Scientist: The target is Repressor protein: MFNGVEYVREMCKNKGVSISTLEKDCGFSNGYLNPKKLNKIPYDRAIKIAEYLDLDADYIATGKVKPKYYLNDETAAIAQEIFENKELRLLFDASRNADPEDIKAVHSMLLALKRKERGNID

The starting nanobody, numbered sequentially, is: QVQLVESGGALVQPGGSLRLSCAASGFTSRIRVIRWYRQAPGKEREWVAGMLIRLGSTSYEDSVKGRFTISRDDARNTVYLQMNSLKPEDTAVYYCNVLSDGQYWGQGTQVTVSS

Predicted starting complex, target first:
């Protein structure tokens, strides 16, 4: 099983980086990166370590490299939201290559439904 | 030529404030981390504060937390250390440090806090 803490510690060794200095610069508690106490690094912490060491945040967090065809984090987050919601996936798939006027109609209908349920459109 | 130039060090009374600047130039690789270190007479150089540049995340040594603030001006490629409520114990040469394709140091700026 992938251990993100052991990976980070090995990368620090390879790059000549002090673990304690990394912990300070990333705002972690002293001794946070202890493989006997921690084997999985949450994504919010992995992005700090990745910035510090110039590594891949997804790999630190999961042991898997995410495809790099997304240009920015906002686009990747939207893609993840669609991936995680079956109904959004179905809507996106149905909307693909649809006539722009039909897309507008669906968008208006969705807003009307949201307004009816909440009394206001957000 | 990579250069880090600190400025703003001065003599101030206890309780006073100073703002240090670190101007970075000549870097061809992305600057990832900017830090401030200090070295008091007869002591080892110690970490004071750091900033992860892309994320904007800041961290501080316990003894300066709440008194010092690290910030930056992207347009000028300059990093600041705002030092408030200064104590005699803050007397030191302050160094800017950058992590990019390697680690780089400035020449330092003297801060003296004396009654």
């Amino acid at each position: 099983m992938f251990n993100g803490v052991e990976y980070v510690r090995e990368m620090c060794k390879n790059k000549g980086v002090s673990i304690s200095t990394l912990e300070k610069d990333c705002g972690f508690s002293n001794g946070y990166l202890n493989p006997k106490k921690l084997n999985k690094i949450p994504y919010d912490r992995a992005i700090k370590i990745a910035e510090y060491l110039d590594l891949d945040a997804d790999y630190i967090a999961t042991g898997k490299v995410k495809p790099k065809y997304y240009l920015n984090d906002e686009t990747a987050a939207i893609a993840q939201e669609i991936f995680e919601n079956k109904e959004l996936r179905l809507l996106f798939d149905a909307s693909r290559n649809a006539d722009p006027e039909d897309i507008k109609a669906v968008h208006s209908m969705l807003l009307a439904l949201k307004r009816k349920e909440r009394g206001n459109i957000d | 030529q990579v250069q880090l130039v600190e400025s703003g060090g001065a003599l101030v009374q206890p309780g006073g404030s100073l703002r240090l600047s670190c101007a970075a130039s000549g870097f061809t690789s992305r600057i990832r981390v900017i830090r401030w270190y200090r070295q008091a007479p007869g002591k080892e150089r110690e970490w004071v504060a750091g900033m992860l540049i892309r994320l904007g995340s800041t961290s501080y040594e316990d003894s300066v937390k709440g008194r010092f603030t690290i910030s930056r001006d992207d347009a000028r490629n300059t990093v600041y250390l705002q030092m408030n409520s200064l104590k005699p114990e803050d007397t030191a040469v302050y160094y800017c440090n950058v992590l990019s394709d390697g680690q780089y140091w400035g020449q330092g700026t003297q801060v003296t806090v004396s009654s």

Colleague: All structures and binding effects here are computed predictions, not experimental measurements.

Scientist: Evaluate the effect of S57R, in the binder's CDR2, on affinity.

Colleague: Predicted affinity decreases sharply. Binder Ser57 only grazes target Lys48, and with arginine there the binder cannot be placed reliably. A long cation beside that lysine may bring both crowding and repulsion. The starting design remains the parent, the best so far.

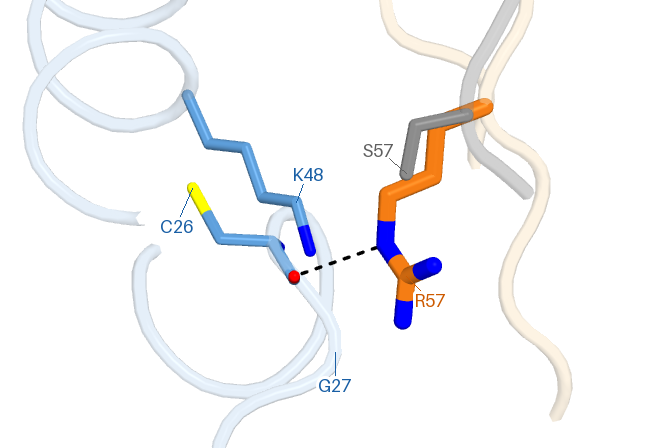
S57R is shown with target Cys26, Gly27 and Lys48, with the old side chain gray, the new one orange and target residues blue. These views use one predicted model apiece and draw its polar contacts as dashes; the discussion ignores those that don't recur across predictions.

Scientist: Would ordering R30N in CDR1 with I53Y in CDR2 give me a better binder?

Colleague: No, a worse one is predicted. Binder Arg30 forms a salt bridge with target Glu51, whereas Asn30 makes no lasting contact. Binder Tyr53 and Leu55 gain backbone hydrogen bonds to that glutamate, which Ile53 only brushed. These apparently fail to make up for the lost charge pair, though neither swap is isolated.

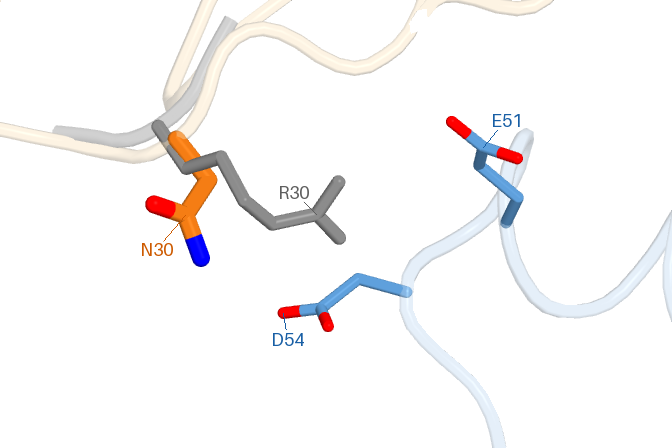
R30N is shown with target Glu51 and Asp54.

Scientist: What happens to affinity when R32G, in CDR1, is introduced with I53Y?

Colleague: Modelled affinity falls. Binder Arg32 hydrogen-bonds to the backbone of target Glu51 and Tyr52 and rests against Asp54. Glycine only skims target Glu51, as does either residue at binder position 53. Binder Arg30 picks up the target's Glu51 backbone and a salt bridge to Asp54, but seems an incomplete substitute.

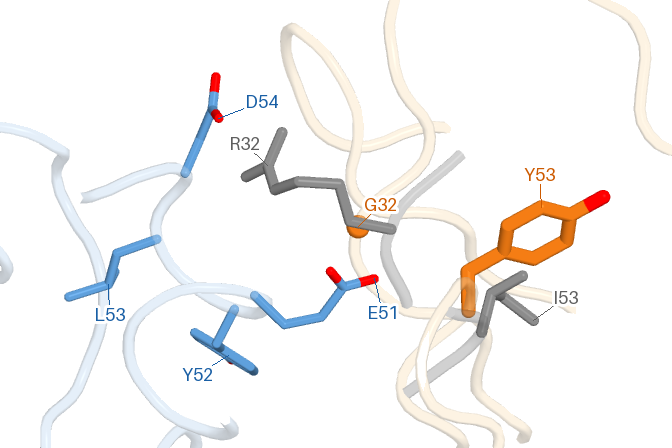
R32G and I53Y are shown with target Glu51, Tyr52, Leu53 and Asp54.

Scientist: Evaluate the effect of L52Q, in CDR2.

Colleague: Computed affinity decreases. Binder Leu52 nestles against target Cys26 and Lys48, while the glutamine variant has no dependable placement. A cysteine and the carbon stem of a lysine probably suit a hydrophobic neighbour better than an amide, which needs hydrogen-bond partners when buried.

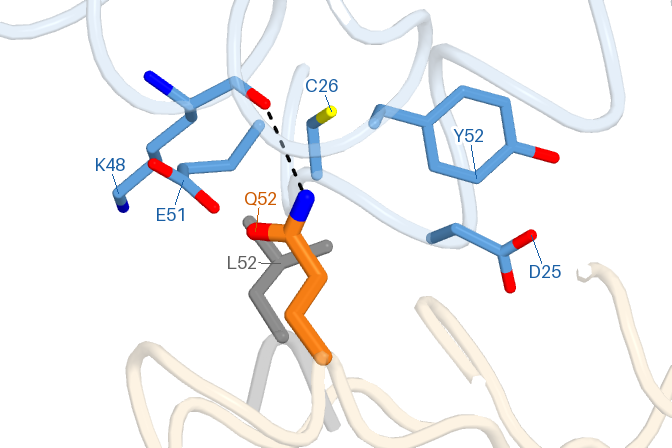
L52Q is shown with target Asp25, Cys26, Lys48, Glu51 and Tyr52.

Scientist: Would R32N together with L99I, in CDR3, give me a better binder?

Colleague: No, it is expected to be far worse. In the parent, binder Arg32 holds the target backbone and Leu99 leans on target Tyr52. With both swapped, no clear binding arrangement emerges. Asparagine has less reach and isoleucine branches closer to the backbone, so either could spoil the fit.

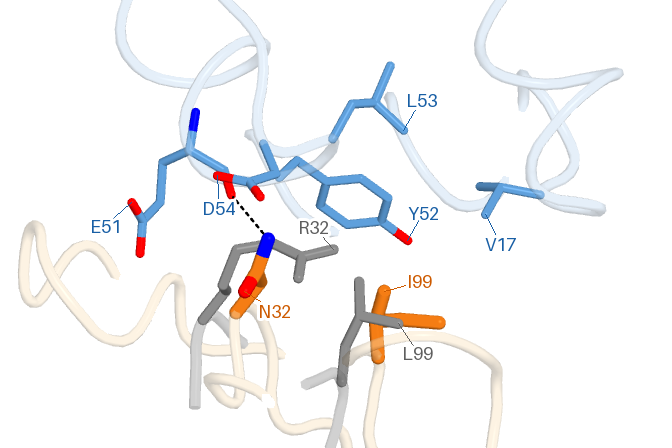
R32N and L99I are shown with target Val17, Glu51, Tyr52, Leu53 and Asp54.

Scientist: What happens when I53V and G56R are introduced into CDR2?

Colleague: Predicted affinity rises, and both swaps enter the parent. The contacts don't explain the gain: binder Val53 grazes target Glu51 just as isoleucine did, and neither Gly56 nor Arg56 engages the target consistently. Extra positive charge might suit this acidic patch from a distance, but neither swap can be credited alone.

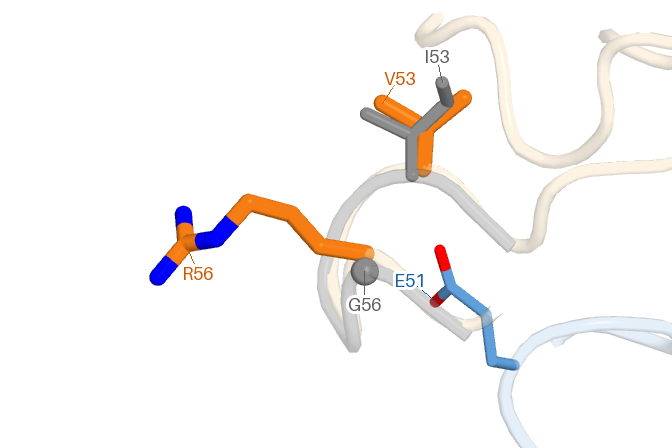
I53V and G56R are shown with target Glu51.

Scientist: Evaluate R35H, in CDR1, against that new parent.

Colleague: There is no discernible effect on predicted affinity, so the parent keeps Arg35. That arginine lies against target Asp25, forms a salt bridge with it and hydrogen-bonds to target Tyr52. Histidine offers just a hydrogen bond to Asp25, while binder Ser59 settles against the same aspartate. A polar link there may be enough to maintain the fit.

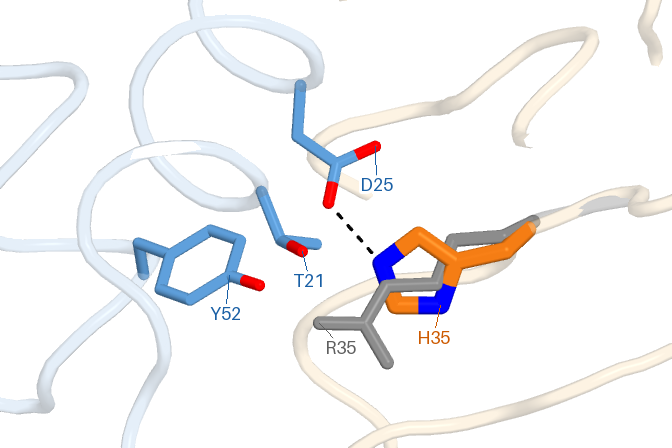
R35H is shown with target Thr21, Asp25 and Tyr52.

Scientist: Would ordering L52Y give me a better binder than I have now?

Colleague: No, the prediction is a much worse binder. In this parent, binder Leu52 fits among target Cys26, Lys48 and Tyr52, and the variant cannot be docked with any certainty. The aromatic ring is probably too bulky. Taken with the glutamine result, this suggests a space for a medium-sized nonpolar side chain.

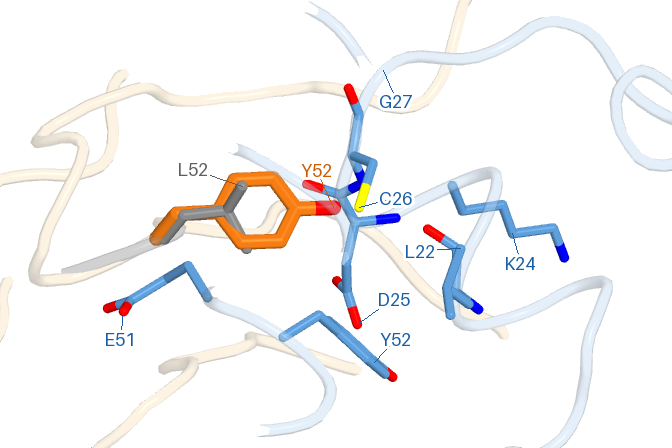
L52Y, laid onto the parent's pose, is shown with target residues including Asp25, Cys26, Glu51 and Tyr52.

Scientist: What happens to affinity with V33L in CDR1 and L55Y in CDR2?

Colleague: It falls steeply in the prediction. Binder Val33 sits against target Asp25 and Tyr52, and binder Leu55 lies on a target helix at Ile47, Lys48 and Glu51. Enlarging both leaves the binder's position unresolved. Snug contacts may have become clashes, at either site or both.

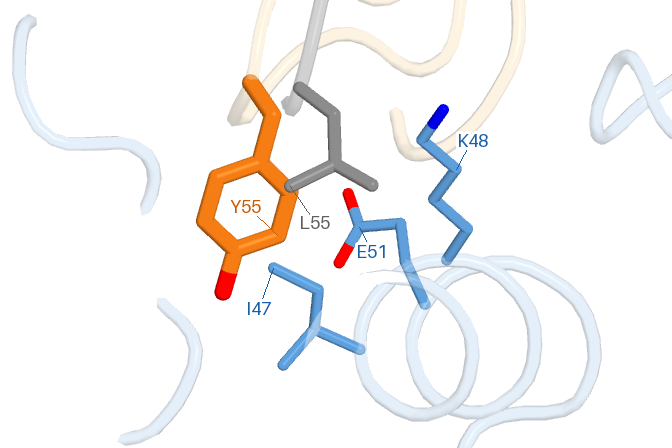
L55Y is shown with target Ile47, Lys48 and Glu51.

Scientist: Evaluate the effect of S59N, in CDR2.

Colleague: Modelled affinity increases, and this becomes the parent. Binder Ser59 hydrogen-bonds to the backbone of target Gly27. Asn59 instead bonds to the backbone of target Asp25 and rests against Gly27. The longer amide seems to fit where the helix gives way to a loop, and glycine, lacking a side chain, allows a close approach.

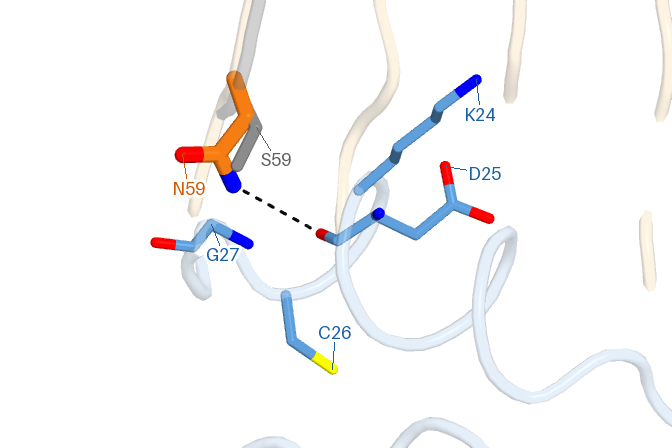
S59N is shown with target Lys24, Asp25, Cys26 and Gly27.

Scientist: Would ordering R32N with N59K improve on that?

Colleague: No, a far worse binder is predicted, with no trustworthy placement. The swaps remove binder Arg32 and Asn59, which hydrogen-bond to separate stretches of target backbone. Lysine might also be unwelcome near target Lys24, but its effect can't be separated from the loss of the arginine.

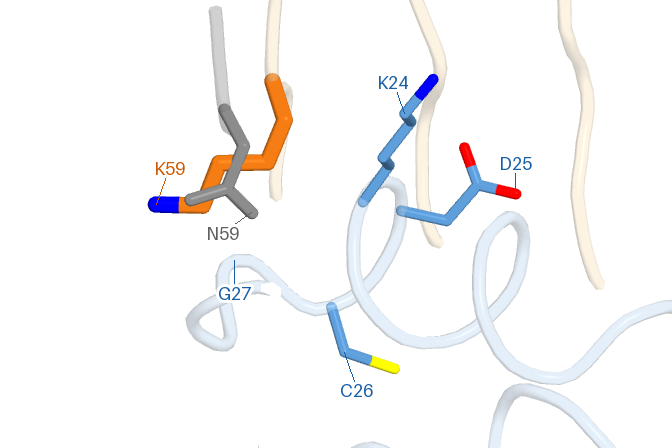
N59K is shown with target Lys24, Asp25, Cys26 and Gly27.

Scientist: What happens when R32Y and L55W are introduced?

Colleague: Computed affinity falls a long way, and the binding geometry becomes uncertain. Tyrosine is unlikely to reproduce the bonds from binder Arg32 to the backbone of target Glu51 and Tyr52. Tryptophan may be too large where binder Leu55 meets target Ile47, Lys48 and Glu51. Either could be responsible.

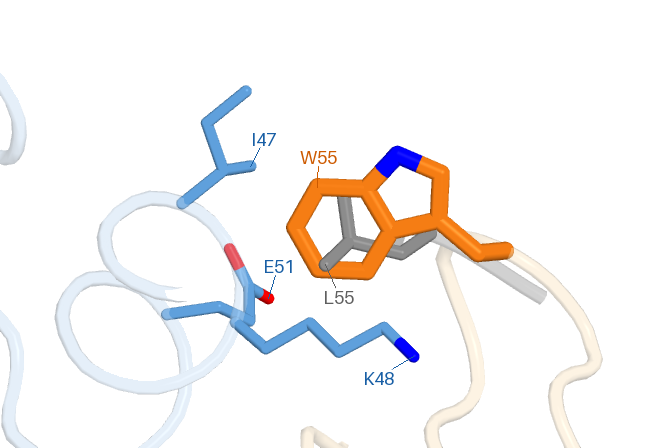
L55W is shown with target Ile47, Lys48 and Glu51.

Scientist: Evaluate V33D combined with G50S, in CDR2.

Colleague: Predicted affinity decreases greatly, and the variant finds no convincing position on the target. Binder Val33 touches target Asp25 and Tyr52, so aspartate there would probably set like charges together. Binder Gly50 only brushes that same Asp25, and serine could add crowding, though the pair hides each swap's share.

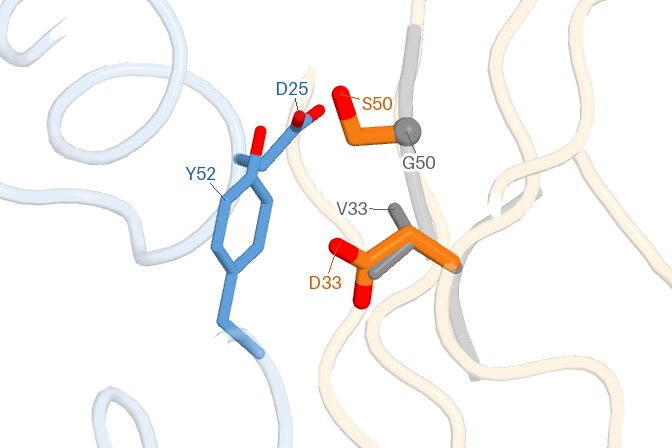
V33D and G50S, laid onto the parent's pose, are shown with target Asp25 and Tyr52.

Scientist: Would R32L alone give me a better binder?

Colleague: No, it is expected to be worse. Leucine keeps the arginine's contact with target Asp54 but cannot hydrogen-bond to the backbone of Glu51 and Tyr52. Binder Arg30 gains a salt bridge to target Asp54, and binder Leu52 and Arg54 gain contact with target Asp25 and Glu51, respectively. The decline despite these additions suggests the backbone bonds matter.

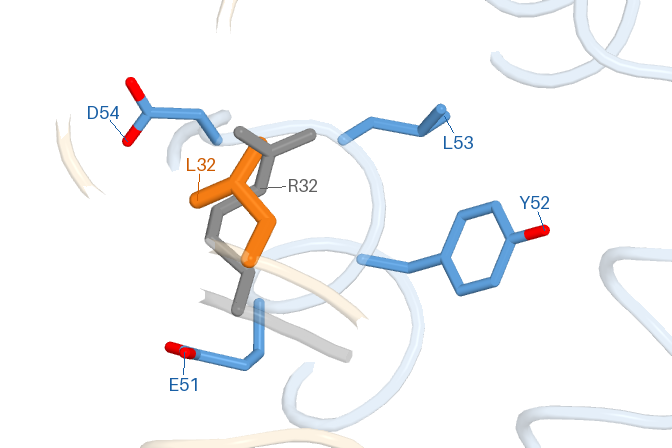
R32L is shown with target Glu51, Tyr52, Leu53 and Asp54.

Scientist: What happens to affinity with R32T?

Colleague: Modelled affinity falls. Binder Thr32 still hydrogen-bonds to the backbone of target Tyr52, but loses Glu51 and Asp54. Binder Arg30 bridges to target Asp54 and binder Leu99 reaches target Val17, without closing the gap. A short polar side chain apparently does only part of arginine's job.

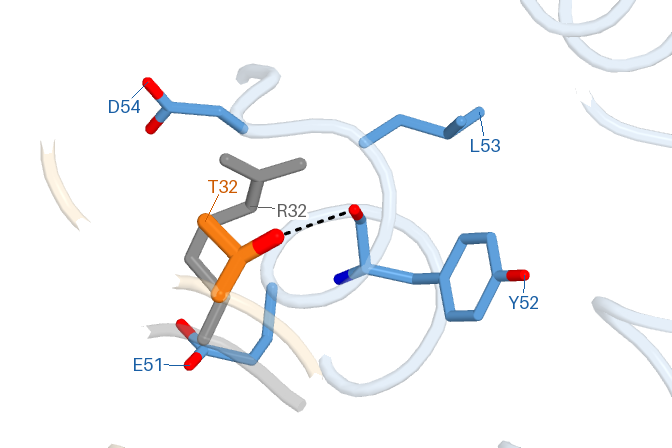
R32T is shown with target Glu51, Tyr52, Leu53 and Asp54.

Scientist: Evaluate the effect of R35L.

Colleague: Computed affinity decreases sharply, and the binder can no longer be positioned reliably. Leucine can supply neither the salt bridge to target Asp25 nor the hydrogen bond to target Tyr52. Since histidine was tolerated, the likely problem is covering a carboxylate without offering it a polar partner.

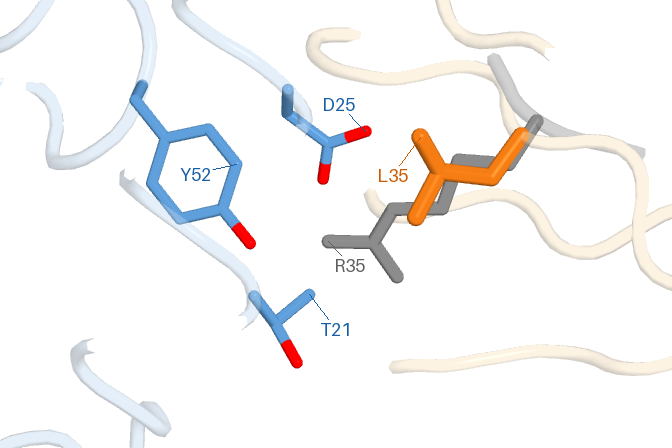
R35L, laid onto the parent's pose, is shown with target Thr21, Asp25 and Tyr52.

Scientist: Would ordering R35K give me a better binder than the parent?

Colleague: Yes, a better binder is predicted, and the swap is kept. Binder Lys35 preserves the close contact and salt bridge with target Asp25 and the hydrogen bond to target Tyr52, and now also lies against that tyrosine. Binder Arg32 additionally settles against target Glu51. Lysine's smaller charged tip may fit more neatly while serving the same polar role.

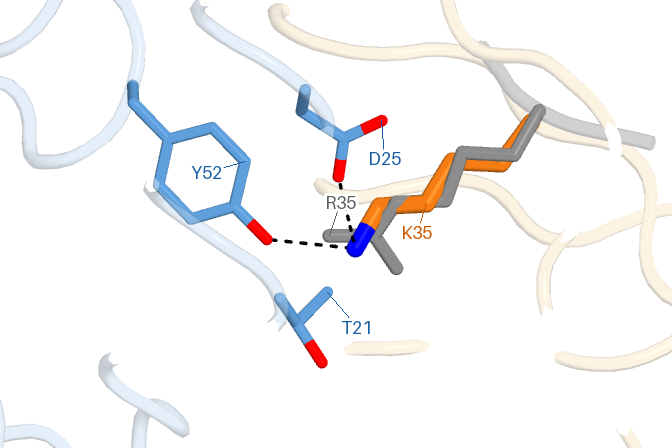
R35K is shown with target Thr21, Asp25 and Tyr52.

Scientist: Which design is best overall?

Colleague: The one carrying R35K, I53V, G56R and S59N. It is predicted to bind far better than the start, with moderate confidence in the modelled interface. Its sequence is: QVQLVESGGALVQPGGSLRLSCAASGFTSRIRVIKWYRQAPGKEREWVAGMLVRLRSTNYEDSVKGRFTISRDDARNTVYLQMNSLKPEDTAVYYCNVLSDGQYWGQGTQVTVSS

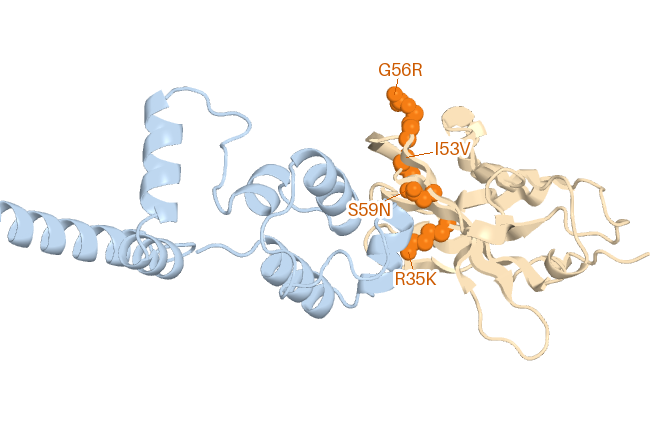
The final complex is shown with the target pale blue, the binder pale orange and the side chains that differ from the start as orange spheres.

Scientist: So what does this target want from a binder?

Colleague: The predictions favor positive charges and hydrogen-bond donors facing the target's acidic residues and exposed backbone. Binder Arg30 pairs with target Glu51, and binder Arg32 reaches the backbone of target Glu51 and Tyr52. Binder position 35 needs a polar partner for target Asp25, with lysine the best of those tried, and framework Trp47 also hydrogen-bonds to that aspartate. At binder position 59, asparagine suits the target backbone around Asp25 and Gly27.

Between these anchors, they favor modest aliphatic side chains: binder Val33 and Leu99 on target Tyr52, binder Leu52 beside target Cys26 and Lys48, and binder Leu55 along the helix bearing target Ile47. Binder Val53 and Arg56 help as a pair, for unclear reasons.

The single swaps argue against glutamine or tyrosine at binder position 52, leucine at 35, arginine at 57, and leucine or threonine at 32. Aromatics at 55 and larger or acidic residues at 33 also look unfavorable, though that evidence comes only from paired swaps.